Substitutions in a nanobody directed at a cyanobacterial metal-binding protein

The starting design was a 113-residue nanobody (VHH) modelled with all three complementarity-determining regions (CDRs) against its target, a metal-binding protein from Cyanophyceae.

Target sequence: MSKHILFICKSCNAKSEQEHTSDPSDGTKLLNQLQILHQTWPHQADLEIREVGCLWTCSSPCAVAFSAPDKATYLFTQVPATESAKALLKFGEHYLASNDGTIPWKHFPEALQSASIAKIPSV

Starting design: QVQLQESGGGLVQAGGSLRLSCAASGNPEDLNLMGWYRQAPGKEREFVAAILSTGTANYADSVKGRFTISRDNAKNTVYLQMNSLKPEDTAVYYCASLLEDYWGQGTQVTVSS

Backbone model:
């Protein structure tokens, strides 16, 4: 199977003004939860979680993107830092199974339906 | 609401074979990843094999080369062909859709020496 990647912005934080600098950023909180679930997920080798420093959407945390060769790319912003990790892997299962990256709306988990979404066609 | 039903378990001698089936009913078109898990007495449940609707499969290292997962999307049924069975394969085998938290009742597989 071609390499599928879930990009996640590690540094994005909705509460950067909160003065609690020892707390993980929202992006780091989400990444940590994803990594825990991903470790026991049967398709972990098929979908790489790749952290990035910035997806240029820092005003709209959390930001993640799904990309693979010959498939549409999905950018999600305003993804809640908590309780979204399972939803992202559920979407990832459908993304792995999609031939061209098209996923019917009914298969979007609820946490991702409330996010801001951009679909970028494959080239 | 999905219901999963396993069948095909039983007693078999070491080196033998069994084929497990898992029929999905209710609203199964929402299921994509389906898999098999097992739990031996006194042990935690462990992953055995999983398969996407496309036929892409993954296996635990302990069963690679001996077990084959397959599916028939028209019948909403997933199969686990278990060959070269060993006593350590003795467990209750569960069919599951892990992230949706659907689990079958389990079927006992016992491998005698």
């Amino acid at each position: 199977m071609s390499k599928h990647i879930l990009f996640i912005c590690k540094s994005c934080n909705a509460k950067s003004e909160q003065e609690h600098t020892s707390d993980p950023s929202d992006g780091t909180k989400l990444l940590n939860q994803l990594q825990i679930l991903h470790q026991t997920w049967p398709h972990q080798a098929d979908l790489e979680i790749r952290e990035v420093g910035c997806l240029w959407t820092c005003s709209s945390p959390c930001a993640v993107a799904f990309s693979a060769p010959d498939k549409a790319t999905y950018l999600f912003t305003q993804v809640p830092a908590t309780e979204s990790a399972k939803a992202l892997l559920k979407f990832g299962e459908h993304y792995l199974a999609s031939n061209d990256g098209t996923i019917p709306w009914k298969h979007f988990p609820e946490a991702l339906q409330s996010a801001s979404i951009a679909k970028i066609p494959s080239v | 609401q999905v219901q999963l039903q396993e069948s095909g378990g039983g007693l078999v001698q070491a080196g033998g074979s069994l084929r497990l089936s898992c029929a999905a009913s209710g609203n199964p078109e929402d299921l994509n990843l389906m898999g098999w898990y097992r739990q031996a007495p006194g042990k935690e449940r462990e992953f055995v094999a999983a398969i996407l609707s496309t036929g892409t499969a993954n296996y635990a290292d302990s069963v690679k080369g001996r077990f084959t997962i397959s599916r028939d999307n028209a019948k909403n049924t997933v199969y686990l062909q278990m060959n070269s069975l060993k006593p350590e394969d003795t467990a209750v085998y569960y069919c599951a859709s892990l992230l949706e938290d659907y689990w079958g009742q389990g079927t006992q597989v016992t491998v005698s020496s």

Residues were numbered sequentially along each chain, not by an antibody scheme. All structures and outcomes described here were model predictions, and none was tested experimentally.

The binder's L33, F47 and A50 rested on P42 in a target loop, while its N58 hydrogen-bonded to the P42 backbone, H43 and D46. Binder L52 and L99 each spanned this loop and a helical stretch of the target, from L89 to A97. There, target E93 lay close to the like charge of binder E100. Each candidate was built on, and compared with, the best design so far, termed the parent.

The first candidate carried L52H and T56A in CDR2, where L52 had packed against target H43 and L96, and T56 against M1. As a result of the pair, predicted affinity was reduced. No reliable pose emerged, so a loss of nonpolar packing could only be inferred.

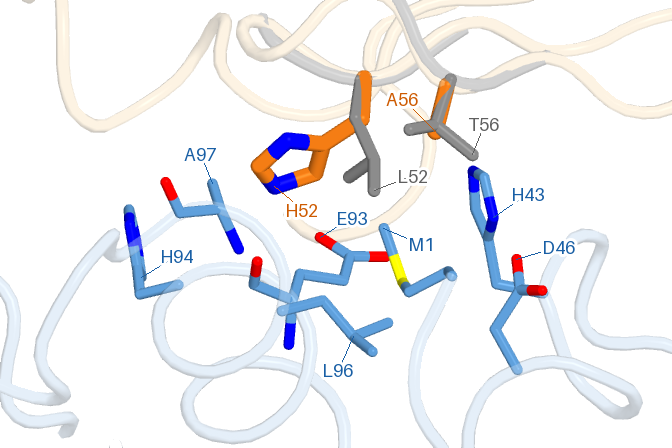
L52H and T56A laid onto the parent's pose, with old side chains gray, new ones orange and target residues, including M1, H43 and L96, blue. Throughout, dashed lines are the polar contacts of just the one model drawn; the description keeps to bonds found in a majority of the models.

The next candidate combined N32M, S53I, T56Y and L99N. Binder N32 had hydrogen-bonded to the backbone of target E93, S53 had grazed A97, T56 had touched M1, and L99 had nestled among W41, L89, K90 and E93. Here the substitutions lowered predicted binding. The binder could not be placed with confidence; a polar asparagine may have been a poor match for the surface that L99 had covered.

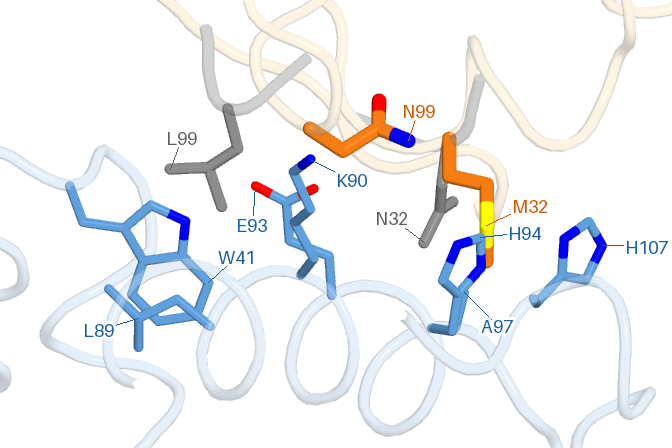
L99N and N32M laid onto the parent's pose, near target W41, L89, K90 and E93.

D30Y and T54M enlarged two binder residues, the first of which had brushed target H94, K106 and H107 while the second rested on A97. Together they were predicted to disfavor binding. The pose was uncertain and offered no contacts to explain why.

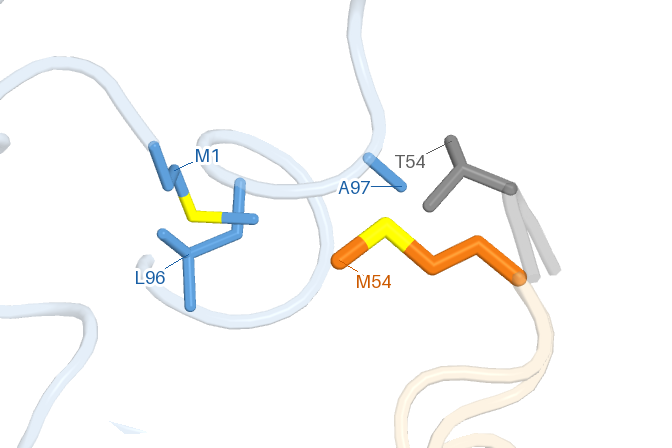
T54M beside target M1, L96 and A97.

N58H and L99N replaced the asparagine bonded to target P42, H43 and D46 and the leucine lying between target W41 and the helix. This candidate's computed binding was weaker than the parent's. No dependable pose was found, and disruption of either site could have been responsible.

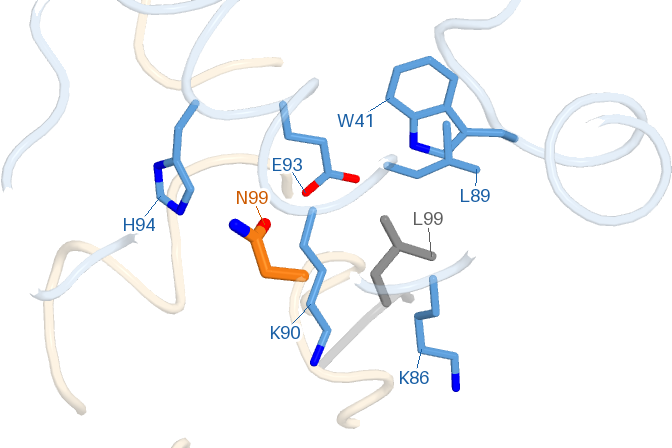
L99N laid onto the parent's pose, among target W41, L89, K90 and E93.

N32P and S53T altered the residue bonded to the target's E93 backbone and the one grazing A97. Following these substitutions, predicted affinity increased greatly, and the candidate became the parent. Binder P32 now packed against target E93 and H94, whereas T53 still only grazed A97. A compact nonpolar side chain plausibly suited this helical surface, although the two substitutions were not separated.

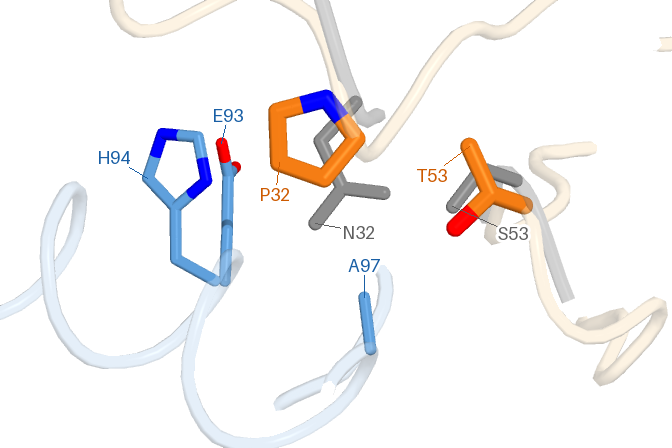
N32P and S53T beside target E93, H94 and A97.

N58Y and L99F put aromatic rings where the binder had hydrogen-bonded to target H43 and D46 and packed between W41 and the helix. As a result, much of the predicted affinity was lost. The model gave no trustworthy placement, perhaps because the rings crowded sites fitted to smaller residues.

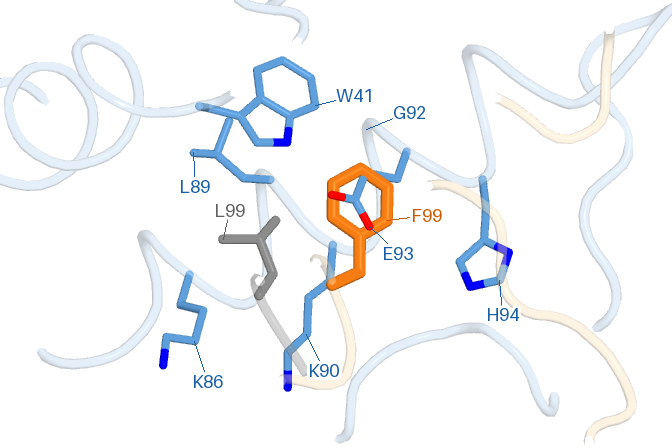
L99F laid onto the parent's pose, among target W41, L89, K90 and E93.

Another candidate carried E29W, L33T, L52V and L99R. Binder E29 had only skimmed target K106 and H107, but L33 had packed against W41, H43 and E93, L52 against H43 and L96, and L99 against W41 and the helix. Here the set sharply lowered modelled binding. The pose was unresolved; shortening two interface leucines and replacing a third with a charged residue probably removed much of the hydrophobic contact.

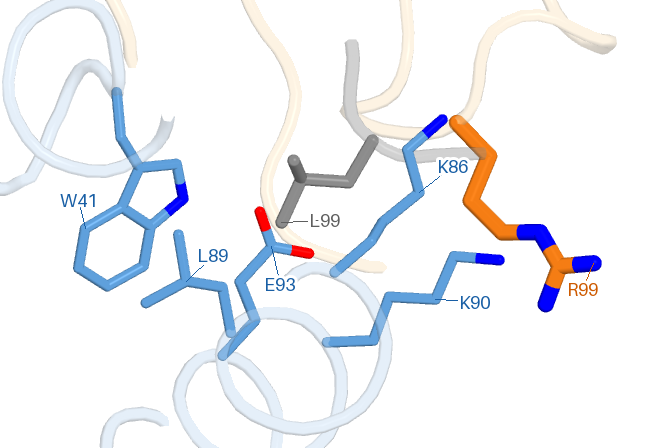
L99R laid onto the parent's pose, near target W41, K86, K90 and E93.

P32D and N58Y replaced the proline lying on target E93 and H94 and the asparagine bonded to H43 and D46. The pair strongly disfavored binding in the prediction, and no firm pose remained. Aspartate might have been repelled by target E93, and tyrosine was unlikely to reproduce the hydrogen bonds of a short amide.

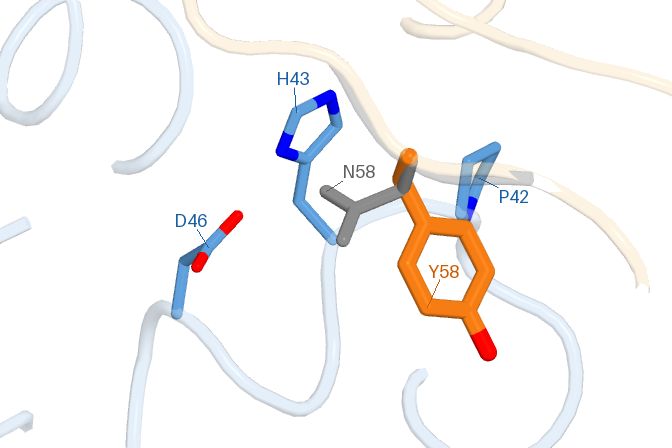
N58Y laid onto the parent's pose, beside target P42, H43 and D46.

E29D, I51M, L98I and L99F came next. The first three positions had made only glancing contacts: binder E29 with target K106 and H107, I51 with H43, and L98 with T40 and P42. Binder L99 had filled the site beside W41. Predicted binding was weaker than the parent's. Yet F99 kept the leucine's partners and added target K86, while binder D29 and E100 formed salt bridges with target K106 and K90, respectively. These added contacts did not explain the decline.

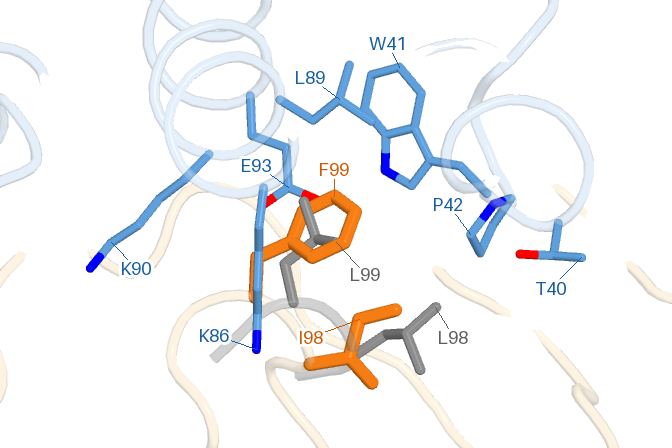
L99F and L98I near target W41, K86, L89 and K90.

L33Y and I51Y introduced tyrosines where the leucine had packed against target W41, H43 and E93 and the isoleucine had brushed H43. Computed affinity decreased relative to the parent. Neither tyrosine held a stable contact, and the binder shifted, gaining a hydrogen bond from its T53 backbone to target H43 but losing the P32 packing and a bond from D30 to target H107. The rings were probably too bulky for the original arrangement.

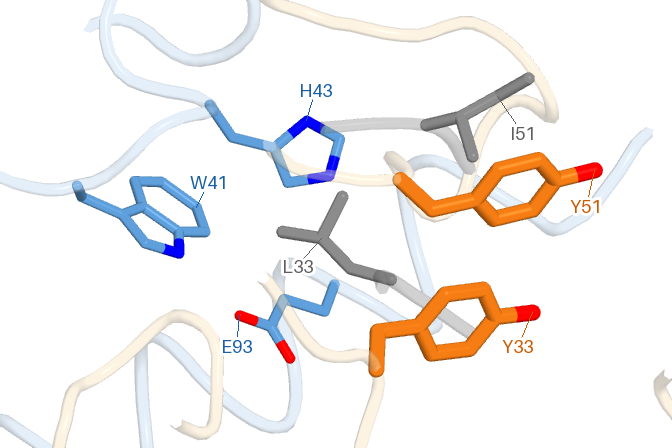
L33Y and I51Y near target W41, H43 and E93.

L33N and I51V changed the same two residues, the leucine against target W41, H43 and E93 and the isoleucine near H43. As a result, predicted affinity was gained, and both substitutions were carried forward. Binder N33 packed against H43 and E93 and hydrogen-bonded to both, while V51 stayed marginal. Elsewhere, binder L98 settled onto target P42. An amide, close to leucine in size but able to donate and accept hydrogen bonds, appeared to match these polar neighbors better.

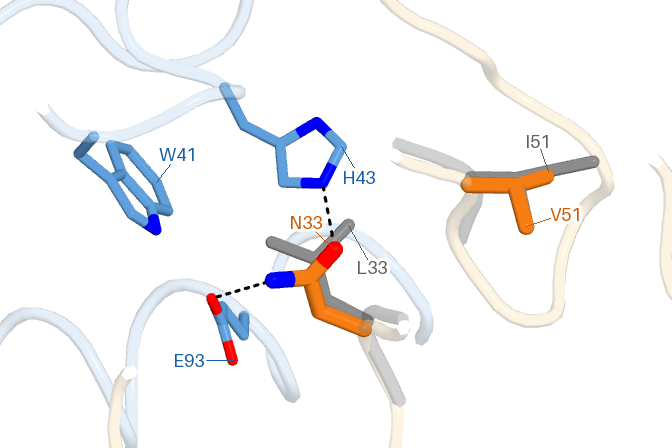
L33N and I51V near target W41, H43 and E93.

L52G and N58A trimmed away the side chain packed against target H43 and L96 and the amide bonded to P42, H43 and D46. Here the truncations greatly lowered expected binding. The binder had no well-defined position, consistent with CDR2 losing nonpolar and polar anchors at once.

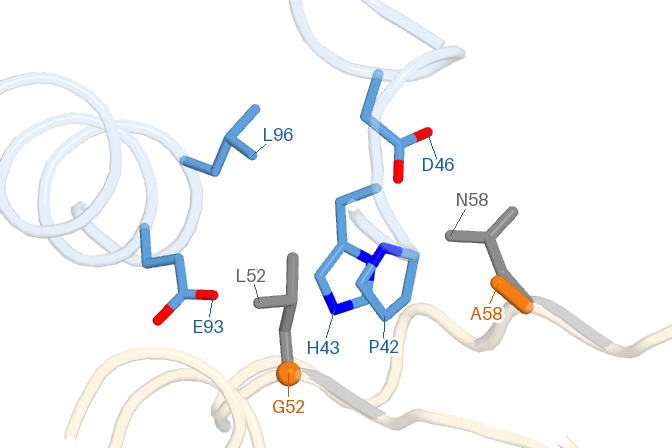
N58A and L52G laid onto the parent's pose, near target P42, H43, D46 and L96.

L52Y, T54R, N58A and L99R altered those same CDR2 residues, along with the threonine on target A97 and the leucine beside W41. This combination was predicted to disfavor binding strongly, and it yielded no reliable pose. Among several possible causes, arginine at binder position 99 would have brought positive charge close to target K86 and K90.

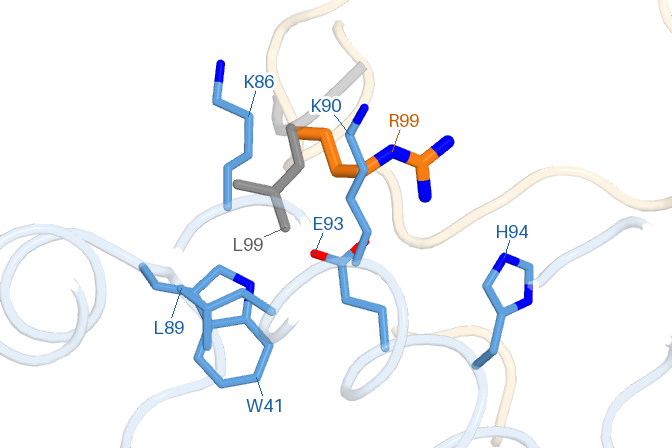
L99R laid onto the parent's pose, among target W41, K86, L89 and K90.

The following candidate combined V51N, L52I, T53V and E100P. Binder V51 and T53 had grazed target H43 and A97, respectively, L52 had spanned H43 and L96, and E100 had sat near the like-charged E93. Modelled binding was far weaker than the parent's. Binder I52 kept H43 but not L96, P32 came away from E93 and H94, and N33 lost its hydrogen bond to H43. These losses apparently outweighed both the relief of charge repulsion and a new salt bridge from binder D101 to target K90.

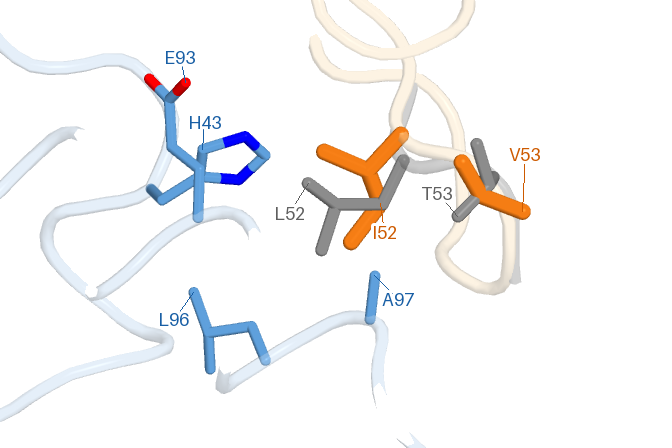
L52I and T53V beside target H43, L96 and A97.

P32L and L52I exchanged the residues lying on target E93 and H94, and on H43 and L96, for other nonpolar ones. Following these substitutions, predicted affinity decreased steeply. Binder L32 retained the proline's partners, but I52 touched A97 in place of L96, and binder L98 left target P42. Isoleucine had now missed L96 twice, suggesting that side-chain branching mattered at position 52, although the larger residue at 32 could also have contributed.

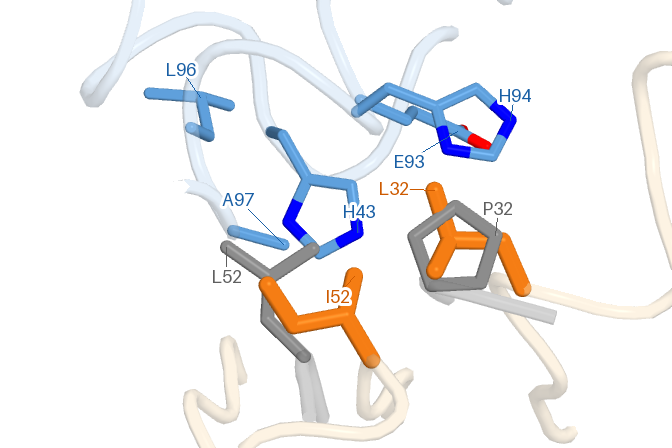
P32L and L52I near target H43, E93, H94, L96 and A97.

N33L and T56S replaced the asparagine bonded to target H43 and E93 and the threonine resting on M1. As a result, computed affinity fell. Binder L33 packed against target W41, P42, H43 and E93 without hydrogen bonds, and S56 made only faint contact with M1 and H43. Mirroring the earlier L33N result, this supported a preference for asparagine, though neither comparison isolated it.

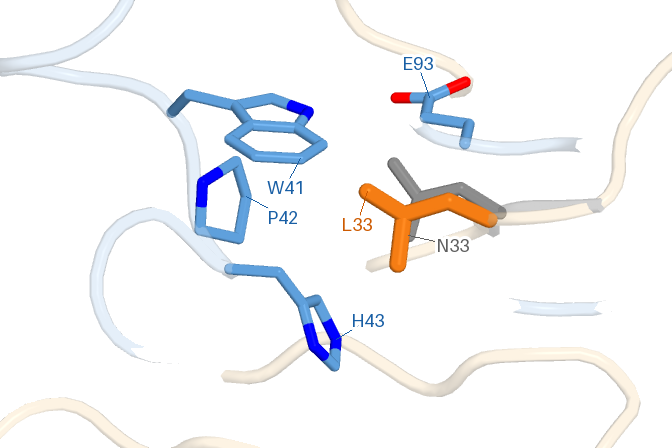
N33L among target W41, P42, H43 and E93.

P28T, P32V, T54S and T56N were then introduced together. Binder P28 had lacked any lasting contact, whereas P32 had lain on target E93 and H94, T54 on A97, and T56 on M1. Here the substitutions raised predicted binding, and the candidate became the parent. V32 and S54 preserved their predecessors' packing, T28 remained uninvolved, and N56 hydrogen-bonded to target D46. Binder D30 also regained a hydrogen bond to target H107, while L99 and E100 added packing against K86 and K90, respectively. The new hydrogen bonds may have helped, but no single substitution could be credited.

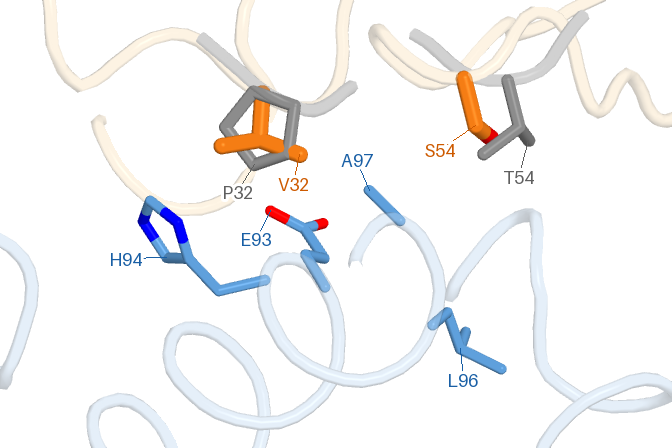
P32V and T54S beside target E93, H94 and A97.

D30T and L52K replaced the aspartate bonded to target H107 and the leucine packed against H43, E93 and L96. In the model, the pair strongly disfavored binding, and the parent was retained. No convincing pose was obtained; the cost of burying a charge beside target L96 was one plausible cause, and loss of the H107 bond another.

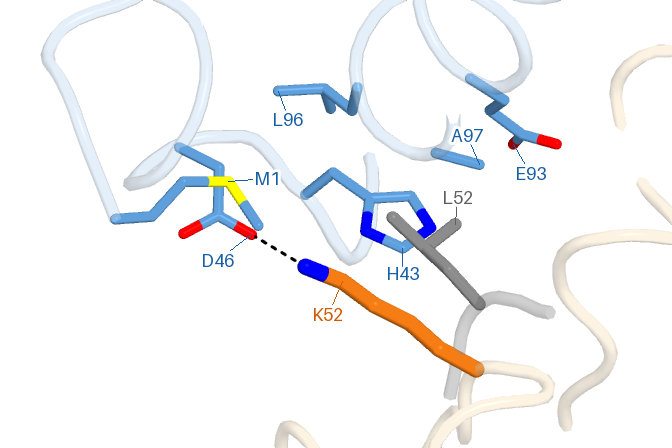
L52K laid onto the parent's pose, near target H43, E93 and L96.

The best design overall carried P28T, N32V, L33N, I51V, S53T, T54S and T56N relative to the start. It was predicted to bind far better than the starting design, with a confidently modelled interface.

Final design: QVQLQESGGGLVQAGGSLRLSCAASGNTEDLVNMGWYRQAPGKEREFVAAVLTSGNANYADSVKGRFTISRDNAKNTVYLQMNSLKPEDTAVYYCASLLEDYWGQGTQVTVSS

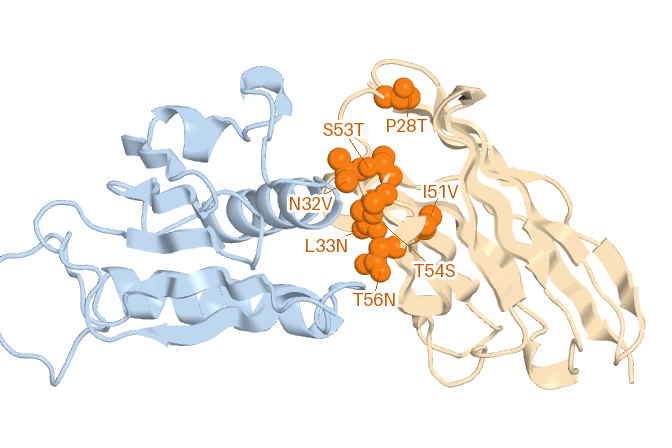
The final complex, with the target pale blue, the binder pale orange and side chains that differ from the start shown as orange spheres.

Because substitutions always came in groups, the preferences at individual positions remained inferences. The predictions favored a binder anchored by leucine at 52, against target H43 and L96, by leucine at 99, between target W41 and the helix, and by asparagine at 58, bonded to H43 and D46. Every candidate that changed one of these fared worse, even with a similarly nonpolar replacement for leucine. Around them, the favored residues were asparagine at 33, for target H43 and E93, asparagine at 56, for D46, and a compact nonpolar proline or valine at 32, for E93 and H94. Binder D30 was retained beside target H107, and F47, A50 and L98 over P42. The predictions argued against aromatic bulk at 33, 52, 58 or 99, charge at 32, 52 or 99, and truncation of the anchors, favoring instead well-fitted aliphatic side chains next to short hydrogen-bonding amides.